# Exploring a minibinder against ribonuclease VapC

The target is ribonuclease VapC from Pseudomonadota.

Target sequence: MIAVVDASVAIKWFLFFRPDEDHADLALKILEETVLGKLKLVQPPHFIAEVAAVLARIKPDEAQDDLLDLLNIERGTVDTPEIHATALELAIRHQHHLFDTLYHAVALHTPGAILITADQRYFDKAKGEGRVILLSDWAPAA

Starting minibinder sequence: DEEEKREKERRLAALKFLIRQMGRKYEKKKKKGDDDDDPNFPNEDDLMKAEKLFKEMEETDDPEEFEKLLEELLKLIRKMIQ

Predicted structure:
């Protein structure tokens, strides 16, 4: 499968050891699926910067090491005019932040891709657009 | 051939990240003084085995051996994830 993950999912890779981090086990299983060759990650270009910004705020002492780990995670990066146009349309239609809708636009323009998100508010707004699933509803391939 | 080498490096990078998270979870357990007898929670022996398997995976050029080592390593990592 091809997946796009947003920062709400990716940050869980670095918070796994915290007992109050919901579904961090599922987020780590996404990485396991990439190792098995069952899942490929495709991301917009701002993905690294967005996760890094969160890490800088919530765990500044570890953020540089976590950034190195993030940079080494296998992913495709896509950036086209059509992705930007769709992301803008989604942001206006759903009154939602553009940097968040960019992830969904990548999924919509990548054949076979789905956005996996932990952002319940975005999912509730945009589920009718298709190609989006909550992390809590995602399962590894059998 | 270059594509196979890059794919191996990408898989190893993801595995290295997962092993690092095993280590972090183990260190958190030690600091809290939690019971070490949980068979589903990583212990020091699990971490040592995982690091040894990873090293063997880096060194092998045999795709069949690589996949066998991967299966063993993922068993250890899955204990951490649960």
């Amino acid at each position: 499968m091809i997946a796009v993950v947003d920062a709400s999912v990716a940050i869980k890779w670095f918070l796994f050891f915290r007992p109050d981090e919901d579904h961090a086990d599922l987020a780590l299983k996404i990485l396991e699926e990439t190792v098995l060759g069952k899942l490929k990650l495709v991301q917009p270009p701002h993905f690294i910067a967005e996760v890094a910004a969160v890490l800088a705020r919530i765990k500044p002492d570890e953020a540089q090491d976590d950034l190195l780990d993030l940079l080494n995670i296998e992913r495709g990066t896509v950036d086209t005019p059509e992705i930007h146009a769709t992301a803008l349309e989604l942001a206006i239609r759903h009154q939602h932040h553009l940097f968040d809708t960019l992830y969904h636009a990548v999924a919509l323009h990548t054949p076979g891709a789905i956005l996996i998100t932990a952002d319940q508010r975005y999912f509730d707004k945009a589920k009718g657009e298709g190609r989006v699933i909550l992390l809590s509803d995602w399962a590894p391939a059998a | 051939d270059e594509e196979e080498k890059r794919e191996k490096e990408r898989r190893l990078a993801a595995l290295k990240f997962l092993i690092r998270q095993m280590g972090r979870k183990y260190e958190k357990k030690k600091k809290k003084g939690d019971d070490d007898d949980d068979p589903n929670f990583p212990n020091e022996d699990d971490l040592m085995k995982a690091e040894k398997l990873f090293k063997e995976m880096e060194e092998t050029d045999d795709p069949e051996e690589f996949e066998k080592l991967l299966e063993e390593l993922l068993k250890l990592i899955r204990k951490m994830i649960q």

Every structure and binding effect here is a computed estimate, presumably reasonable but never measured.

## The first helix and its partner, the third

What happens when the binder's first helix takes L to M at position 18?

Prediction: The modelled interaction stays about the same. L18 rests against target L31, and methionine keeps that contact while also reaching target E32. One greasy side chain seems to serve as well as the other, so the starting design remains the parent sequence.

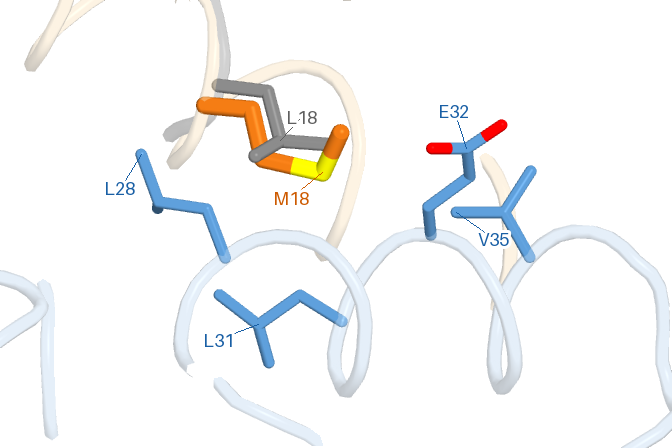
L to M at binder position 18 near target L28, L31, E32 and V35, with the old side chain gray, the new one orange and target residues blue. Here and below, any dashes link polar atoms that lie close in one sampled model; the description keeps to bonds found in a majority of the models.

How does the binder respond to R to N at position 20 with E to R at position 71?

Prediction: Little changes in modelled strength, and neither swap is kept. R20 forms salt bridges with target D66 and D69, whereas asparagine hydrogen bonds to D69. The binder shifts, and its Q21 meets target F14, F16 and D66, perhaps compensating. Position 71, in the third helix, has no lasting contact either way.

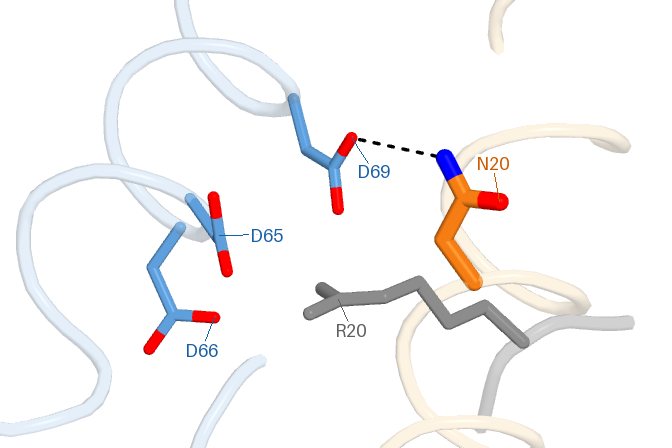
R to N at binder position 20, beside target D65, D66 and D69.

What about E to D at position 71 with R to F at position 78?

Prediction: The modelled interaction gets weaker. Position 71 still makes no steady contact. R78 lies against target E32 and pairs with its charge, while phenylalanine only grazes target K29. The lost salt bridge is the likelier cause, though the swaps are not tested separately.

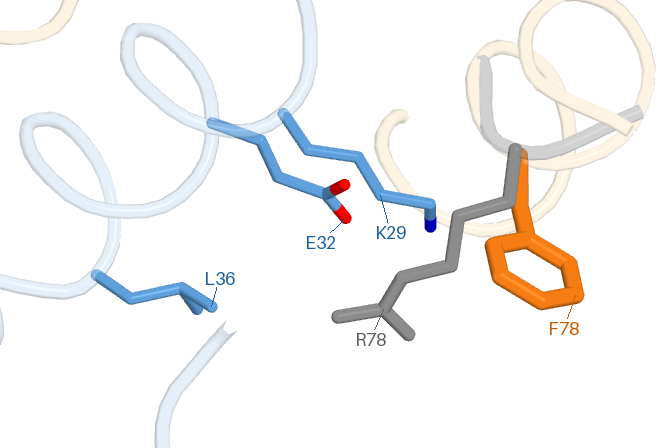
R to F at binder position 78, with target K29, E32 and L36.

## Around the target's aromatic patch

What does F to Y at position 17 do?

Prediction: It weakens the modelled interaction, and the mutant cannot be placed reliably. Binder F17 nestles among target W13, F14, L31 and D69. Tyrosine adds only a hydroxyl, which suggests that this largely hydrophobic site lacks room or a suitable partner for a polar tip.

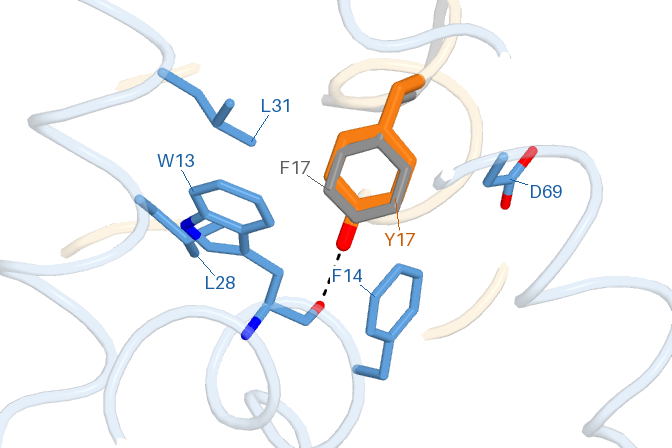
F to Y at binder position 17, among target W13, F14, L28, L31 and D69.

Suppose the binder takes R to I at position 20 and R to Q at position 24?

Prediction: The modelled interaction becomes far weaker, with no dependable pose. In the parent sequence, both arginines pair with target D66, R20 also pairs with D69, and R24 leans on target F17. Removing both positive charges probably leaves these aspartates without partners, outweighing any relief from R24's closeness to the like-charged target K59.

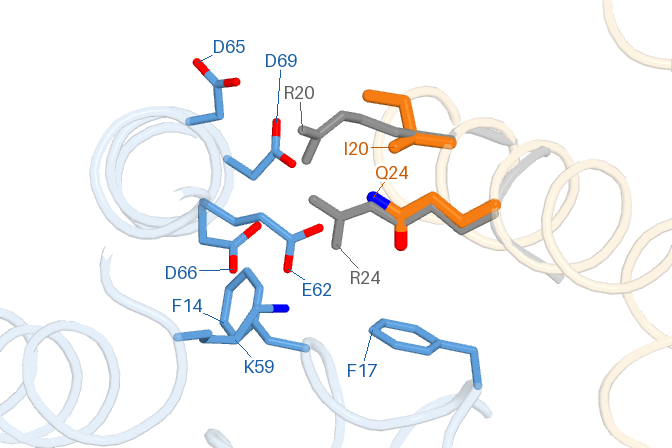
R to I at binder position 20 and R to Q at position 24, overlaid on the parent pose near target F17, K59, D66 and D69.

How do M to H at position 80 and I to K at position 81 fare?

Prediction: The result is a weaker modelled interaction and an uncertain placement. At the end of the third helix, M80 touches target F16, and I81 lies against target D25, L28 and K29. More polar side chains may cover these surfaces poorly, but either swap could be responsible.

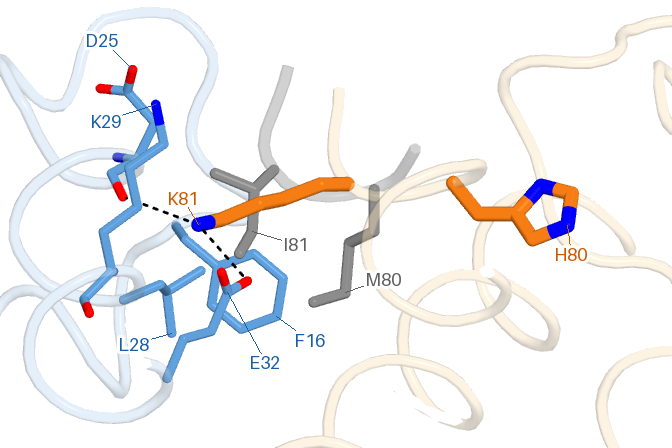
M to H at binder position 80 and I to K at position 81, near target F16, D25, L28 and K29.

What follows from F to E at position 17 with L to V at position 74?

Prediction: The modelled interaction weakens sharply, and no trustworthy pose emerges. Binder L74 normally touches target E32 and L36, and valine is a modest trim. Glutamate is the stronger suspect, since it would put a negative charge among target W13, F14 and L31, next to the acidic D69.

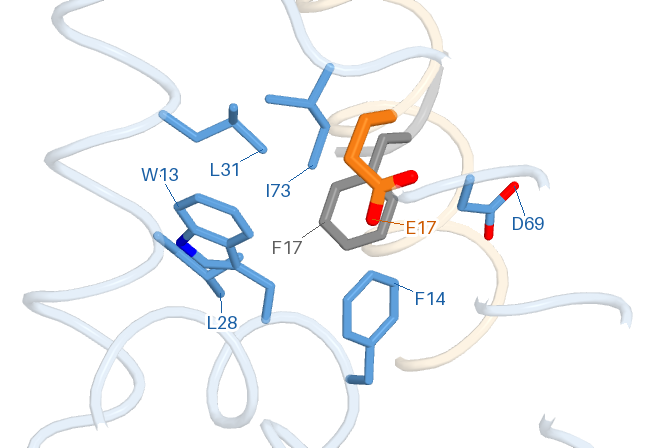
F to E at binder position 17, with target W13, F14, L31, D69 and I73.

And L to W at position 15 with Q to L at position 21?

Prediction: This mutant's modelled interaction is weaker, and its position on the target is unclear. Binder L15 sits against target V35, while Q21 just brushes target W13 and D69. Tryptophan may be too bulky, or glutamine's polar end may be missed; the contacts cannot decide.

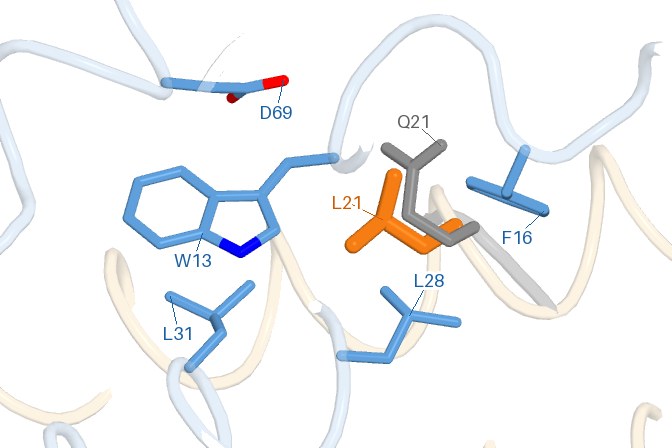
Q to L at binder position 21, near target W13, F16, L28 and D69.

## The target's V35 and nearby helix ends

What is the effect of R to W at position 11?

Prediction: The modelled interaction loses strength, and the pose is left in doubt. Binder R11 hydrogen bonds to the backbone of target V35. A large, rigid ring probably cannot fit this spot the way a slender, flexible side chain does.

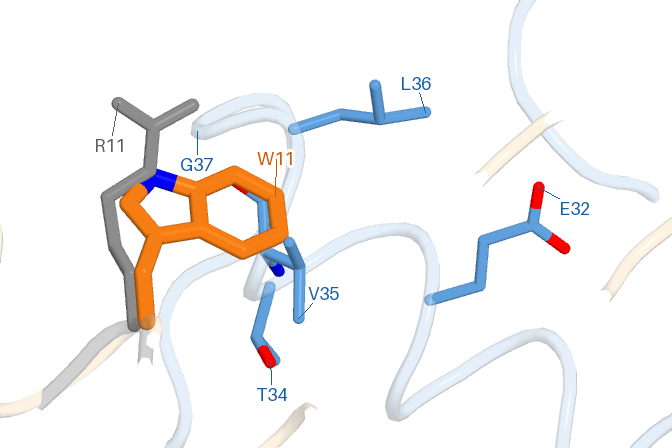
R to W at binder position 11, overlaid on the parent pose beside target T34, V35 and L36.

Where do K to R at position 28 and L to V at position 70 lead?

Prediction: The modelled interaction holds roughly level. Arginine rests on target F17 as lysine does. The shorter V70 nearly loses touch with target V35, but binder L74 picks up that contact. The starting design is still the parent sequence.

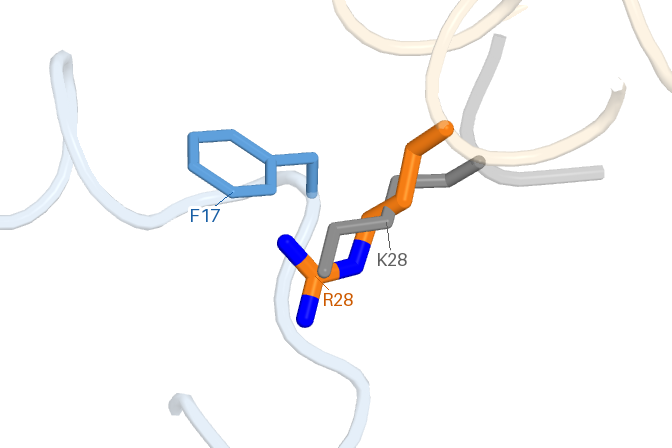
K to R at binder position 28, next to target F17.

What comes of A to N at position 13 with L to V at position 74?

Prediction: The modelled interaction gets stronger, and both swaps enter the parent sequence. V74 keeps leucine's contacts with target E32 and L36, while N13 touches target N72 more lightly than alanine does. Binder L18 gains target E32 and binder M22 gains target F16, although binder L70 leaves V35 and binder R78 nears the like-charged target K38.

A subtle reseating may explain the gain, which belongs to the pair. Valine is evidently tolerated, pointing further to glutamate as the trouble in the earlier mutant with V74.

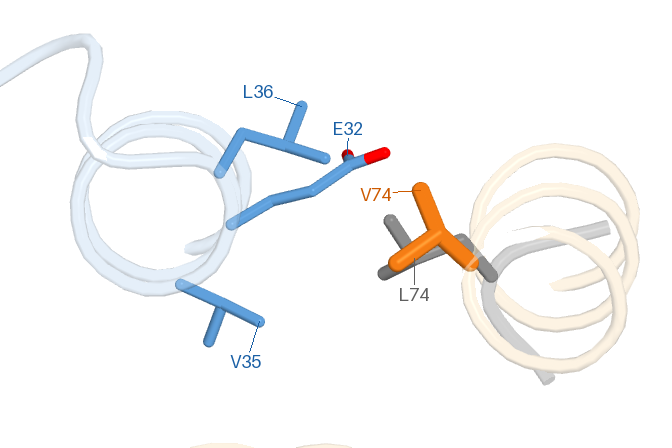
L to V at binder position 74, with target E32, V35 and L36.

How does the new parent sequence take A to L at position 14 and K to E at position 25?

Prediction: Its modelled interaction becomes much weaker. Leucine presses on target V35 and I73, where alanine only skims T34 and V35. Yet binder L18 loses target L28, L31 and E32, so the added bulk may prop the helix away. Meanwhile, position 25 keeps target F17 but loses F16, and the charge reversal may share the blame.

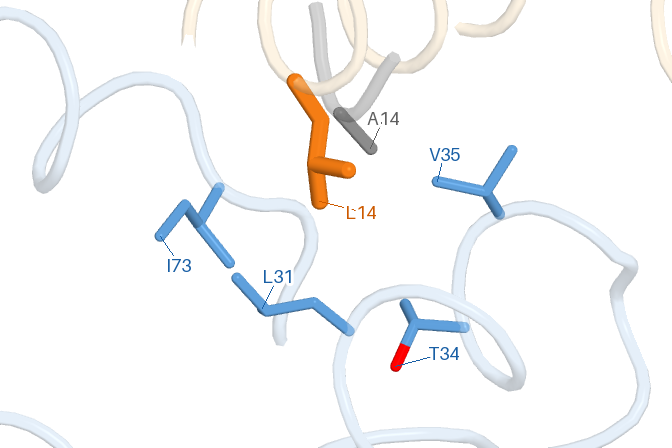
A to L at binder position 14, among target L31, T34, V35 and I73.

What does R to N at position 10 bring?

Prediction: A stronger modelled interaction results, and N10 joins the parent sequence. Arginine forms a salt bridge with target E74; asparagine stays against that residue and hydrogen bonds to it instead. A short, neutral side chain may make this contact with less loss of freedom than a long, mobile one.

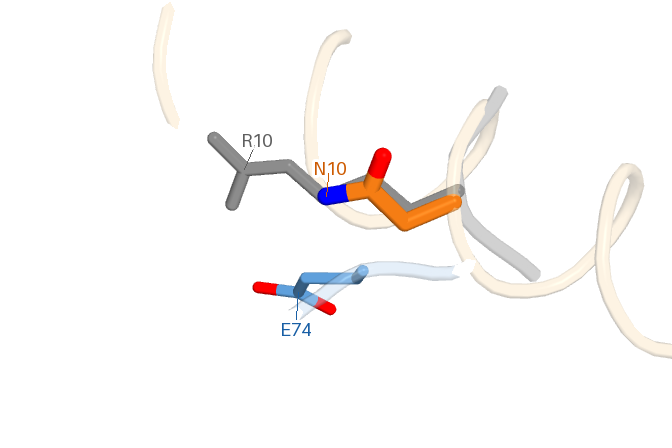
R to N at binder position 10, beside target E74.

## The acidic patch and the length of the first helix

What if R to K at position 20 comes with D to L at position 34?

Prediction: The modelled interaction strengthens, and both swaps are carried forward. In the parent sequence, R20 pairs only with target D69, whereas lysine bridges D65 and D69. Binder R24 also gains target D65, and binder F17 reaches target I73. Better charge pairing is a plausible reason. Position 34 lies in a loop with no steady target contact, though an indirect contribution cannot be excluded.

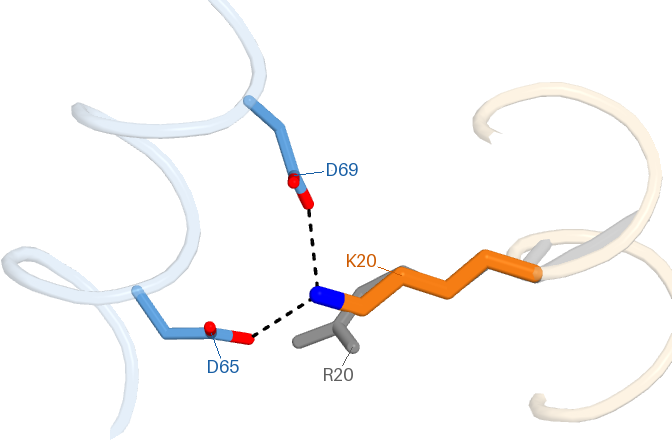
R to K at binder position 20, with target D65 and D69.

How does R to K at position 11 compare?

Prediction: The modelled interaction is essentially unchanged, and R11 stays. Lysine gives up the hydrogen bond to the backbone of target V35, and binder F17 slips off target I73. That bond therefore seems dispensable, so tryptophan's earlier cost more likely reflects its shape or missing charge.

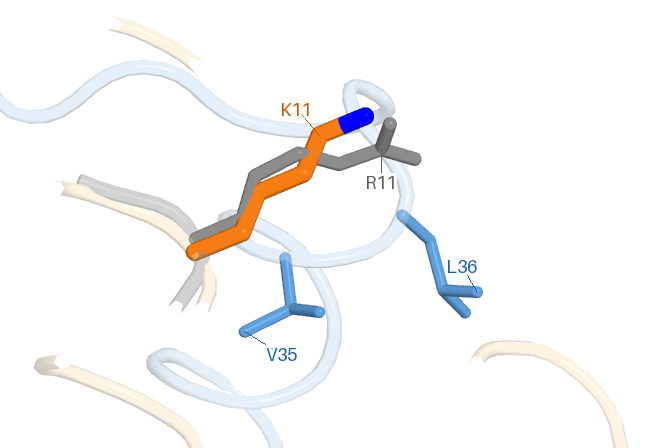
R to K at binder position 11, near target V35 and L36.

What happens with F to I at position 17 and K to R at position 25?

Prediction: Modelled strength stays about level, and the pair is not adopted. Isoleucine keeps target L31, D69 and I73 but loses W13 and F14, which binder Q21 now touches. R25 adds a hydrogen bond to the backbone of target F16. In this setting, a hydrophobic side chain without a ring appears sufficient at position 17.

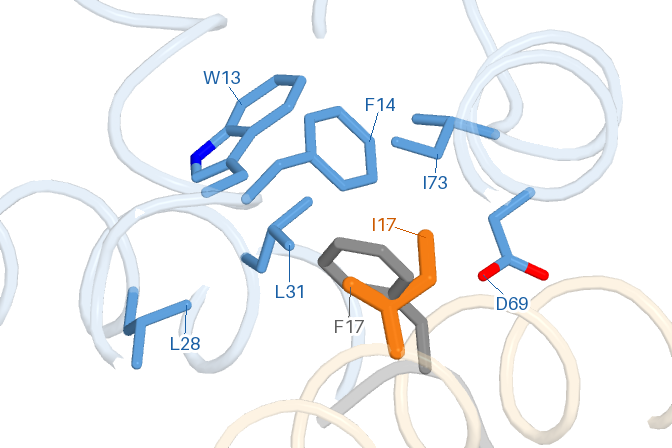
F to I at binder position 17, among target W13, F14, L31, D69 and I73.

What about F to R at position 17 with Q to N at position 21?

Prediction: The modelled interaction gets far weaker, and the binder finds no convincing placement. Arginine would bring a charge into the hydrophobic site around target W13, F14 and L31, probably a poor trade even with D69 nearby. Shortening binder Q21, which now rests on target L28, may add to the cost.

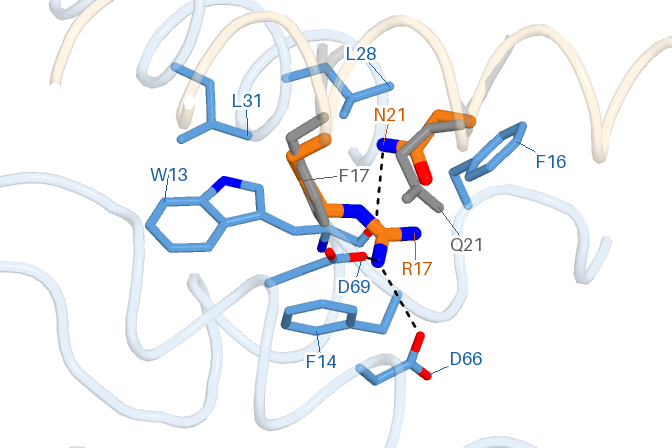
F to R at binder position 17 and Q to N at position 21, near target W13, F14, L28, L31 and D69.

What does K to R at position 25 do alone?

Prediction: It makes no real difference to the modelled interaction, so K25 remains. Arginine keeps lysine's contacts with target F16 and F17, reaches target P19 and hydrogen bonds to the F16 backbone. Extra contacts need not add predicted strength. This also suggests that R25 is not hiding a large penalty in the mutant with I17.

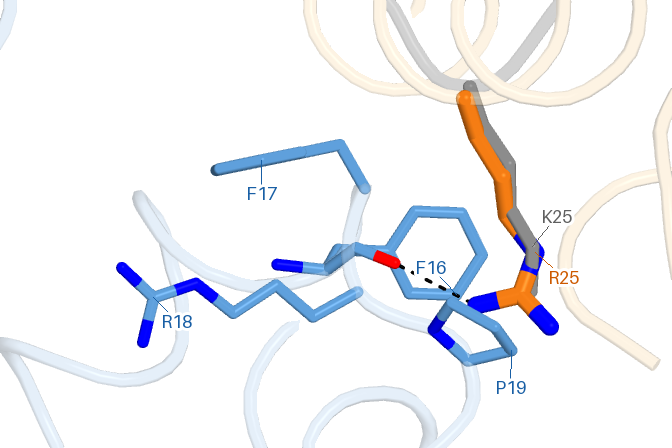
K to R at binder position 25, alongside target F16, F17, R18 and P19.

How do L to A at position 15 and Q to E at position 21 play out?

Prediction: The modelled interaction is much weaker. Alanine still touches target V35, but position 21 leaves target L28 and sets a negative charge near target D69. Binder N10 loses its hydrogen bond to target E74, binder K20 its salt bridge to D65, and binder M22 its contact with F16. Repulsion may unsettle the helix, though the smaller residue at position 15 could contribute.

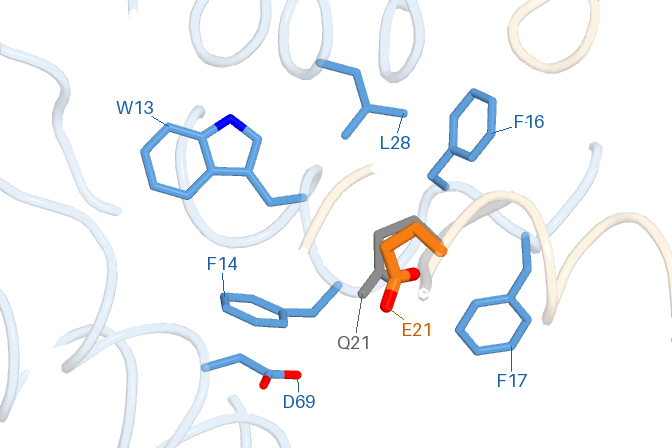
Q to E at binder position 21, near target W13, F16, L28 and D69.

## What the target wants from a binder

The best design carries R to N at position 10, A to N at position 13, R to K at position 20, D to L at position 34 and L to V at position 74. Its modelled interaction is far stronger than the starting design's, and its interface is predicted with confidence.

Final sequence: DEEEKREKENRLNALKFLIKQMGRKYEKKKKKGLDDDDPNFPNEDDLMKAEKLFKEMEETDDPEEFEKLLEELVKLIRKMIQ

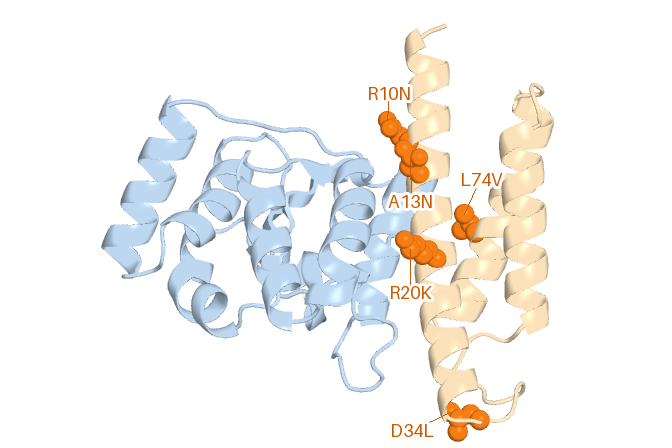
The final complex, with the target pale blue, the binder pale orange and side chains that differ from the start as orange spheres.

The predictions favor a hydrophobic center on the binder's first helix. Position 17 suits F or I against target L31 and its neighbors, position 18 takes L or M, and L15 covers target V35. On the third helix, V74 and I81 extend the packing, while R78 pairs with target E32.

Around that center, they favor positive binder residues at positions 20 and 24 facing target D65, D66 and D69, although N20 is tolerated. Asparagine is preferred to arginine at position 10, opposite target E74. Either K or R suits positions 11 and 25.

The predictions argue against tyrosine at binder position 17 and tryptophan at position 11. Evidence from paired swaps also discourages charge at position 17, acidic residues at 21 or 25, bulk at 14 or 15, polar replacements at 80 and 81, losing R78, and removing both positive charges that face the target's aspartates.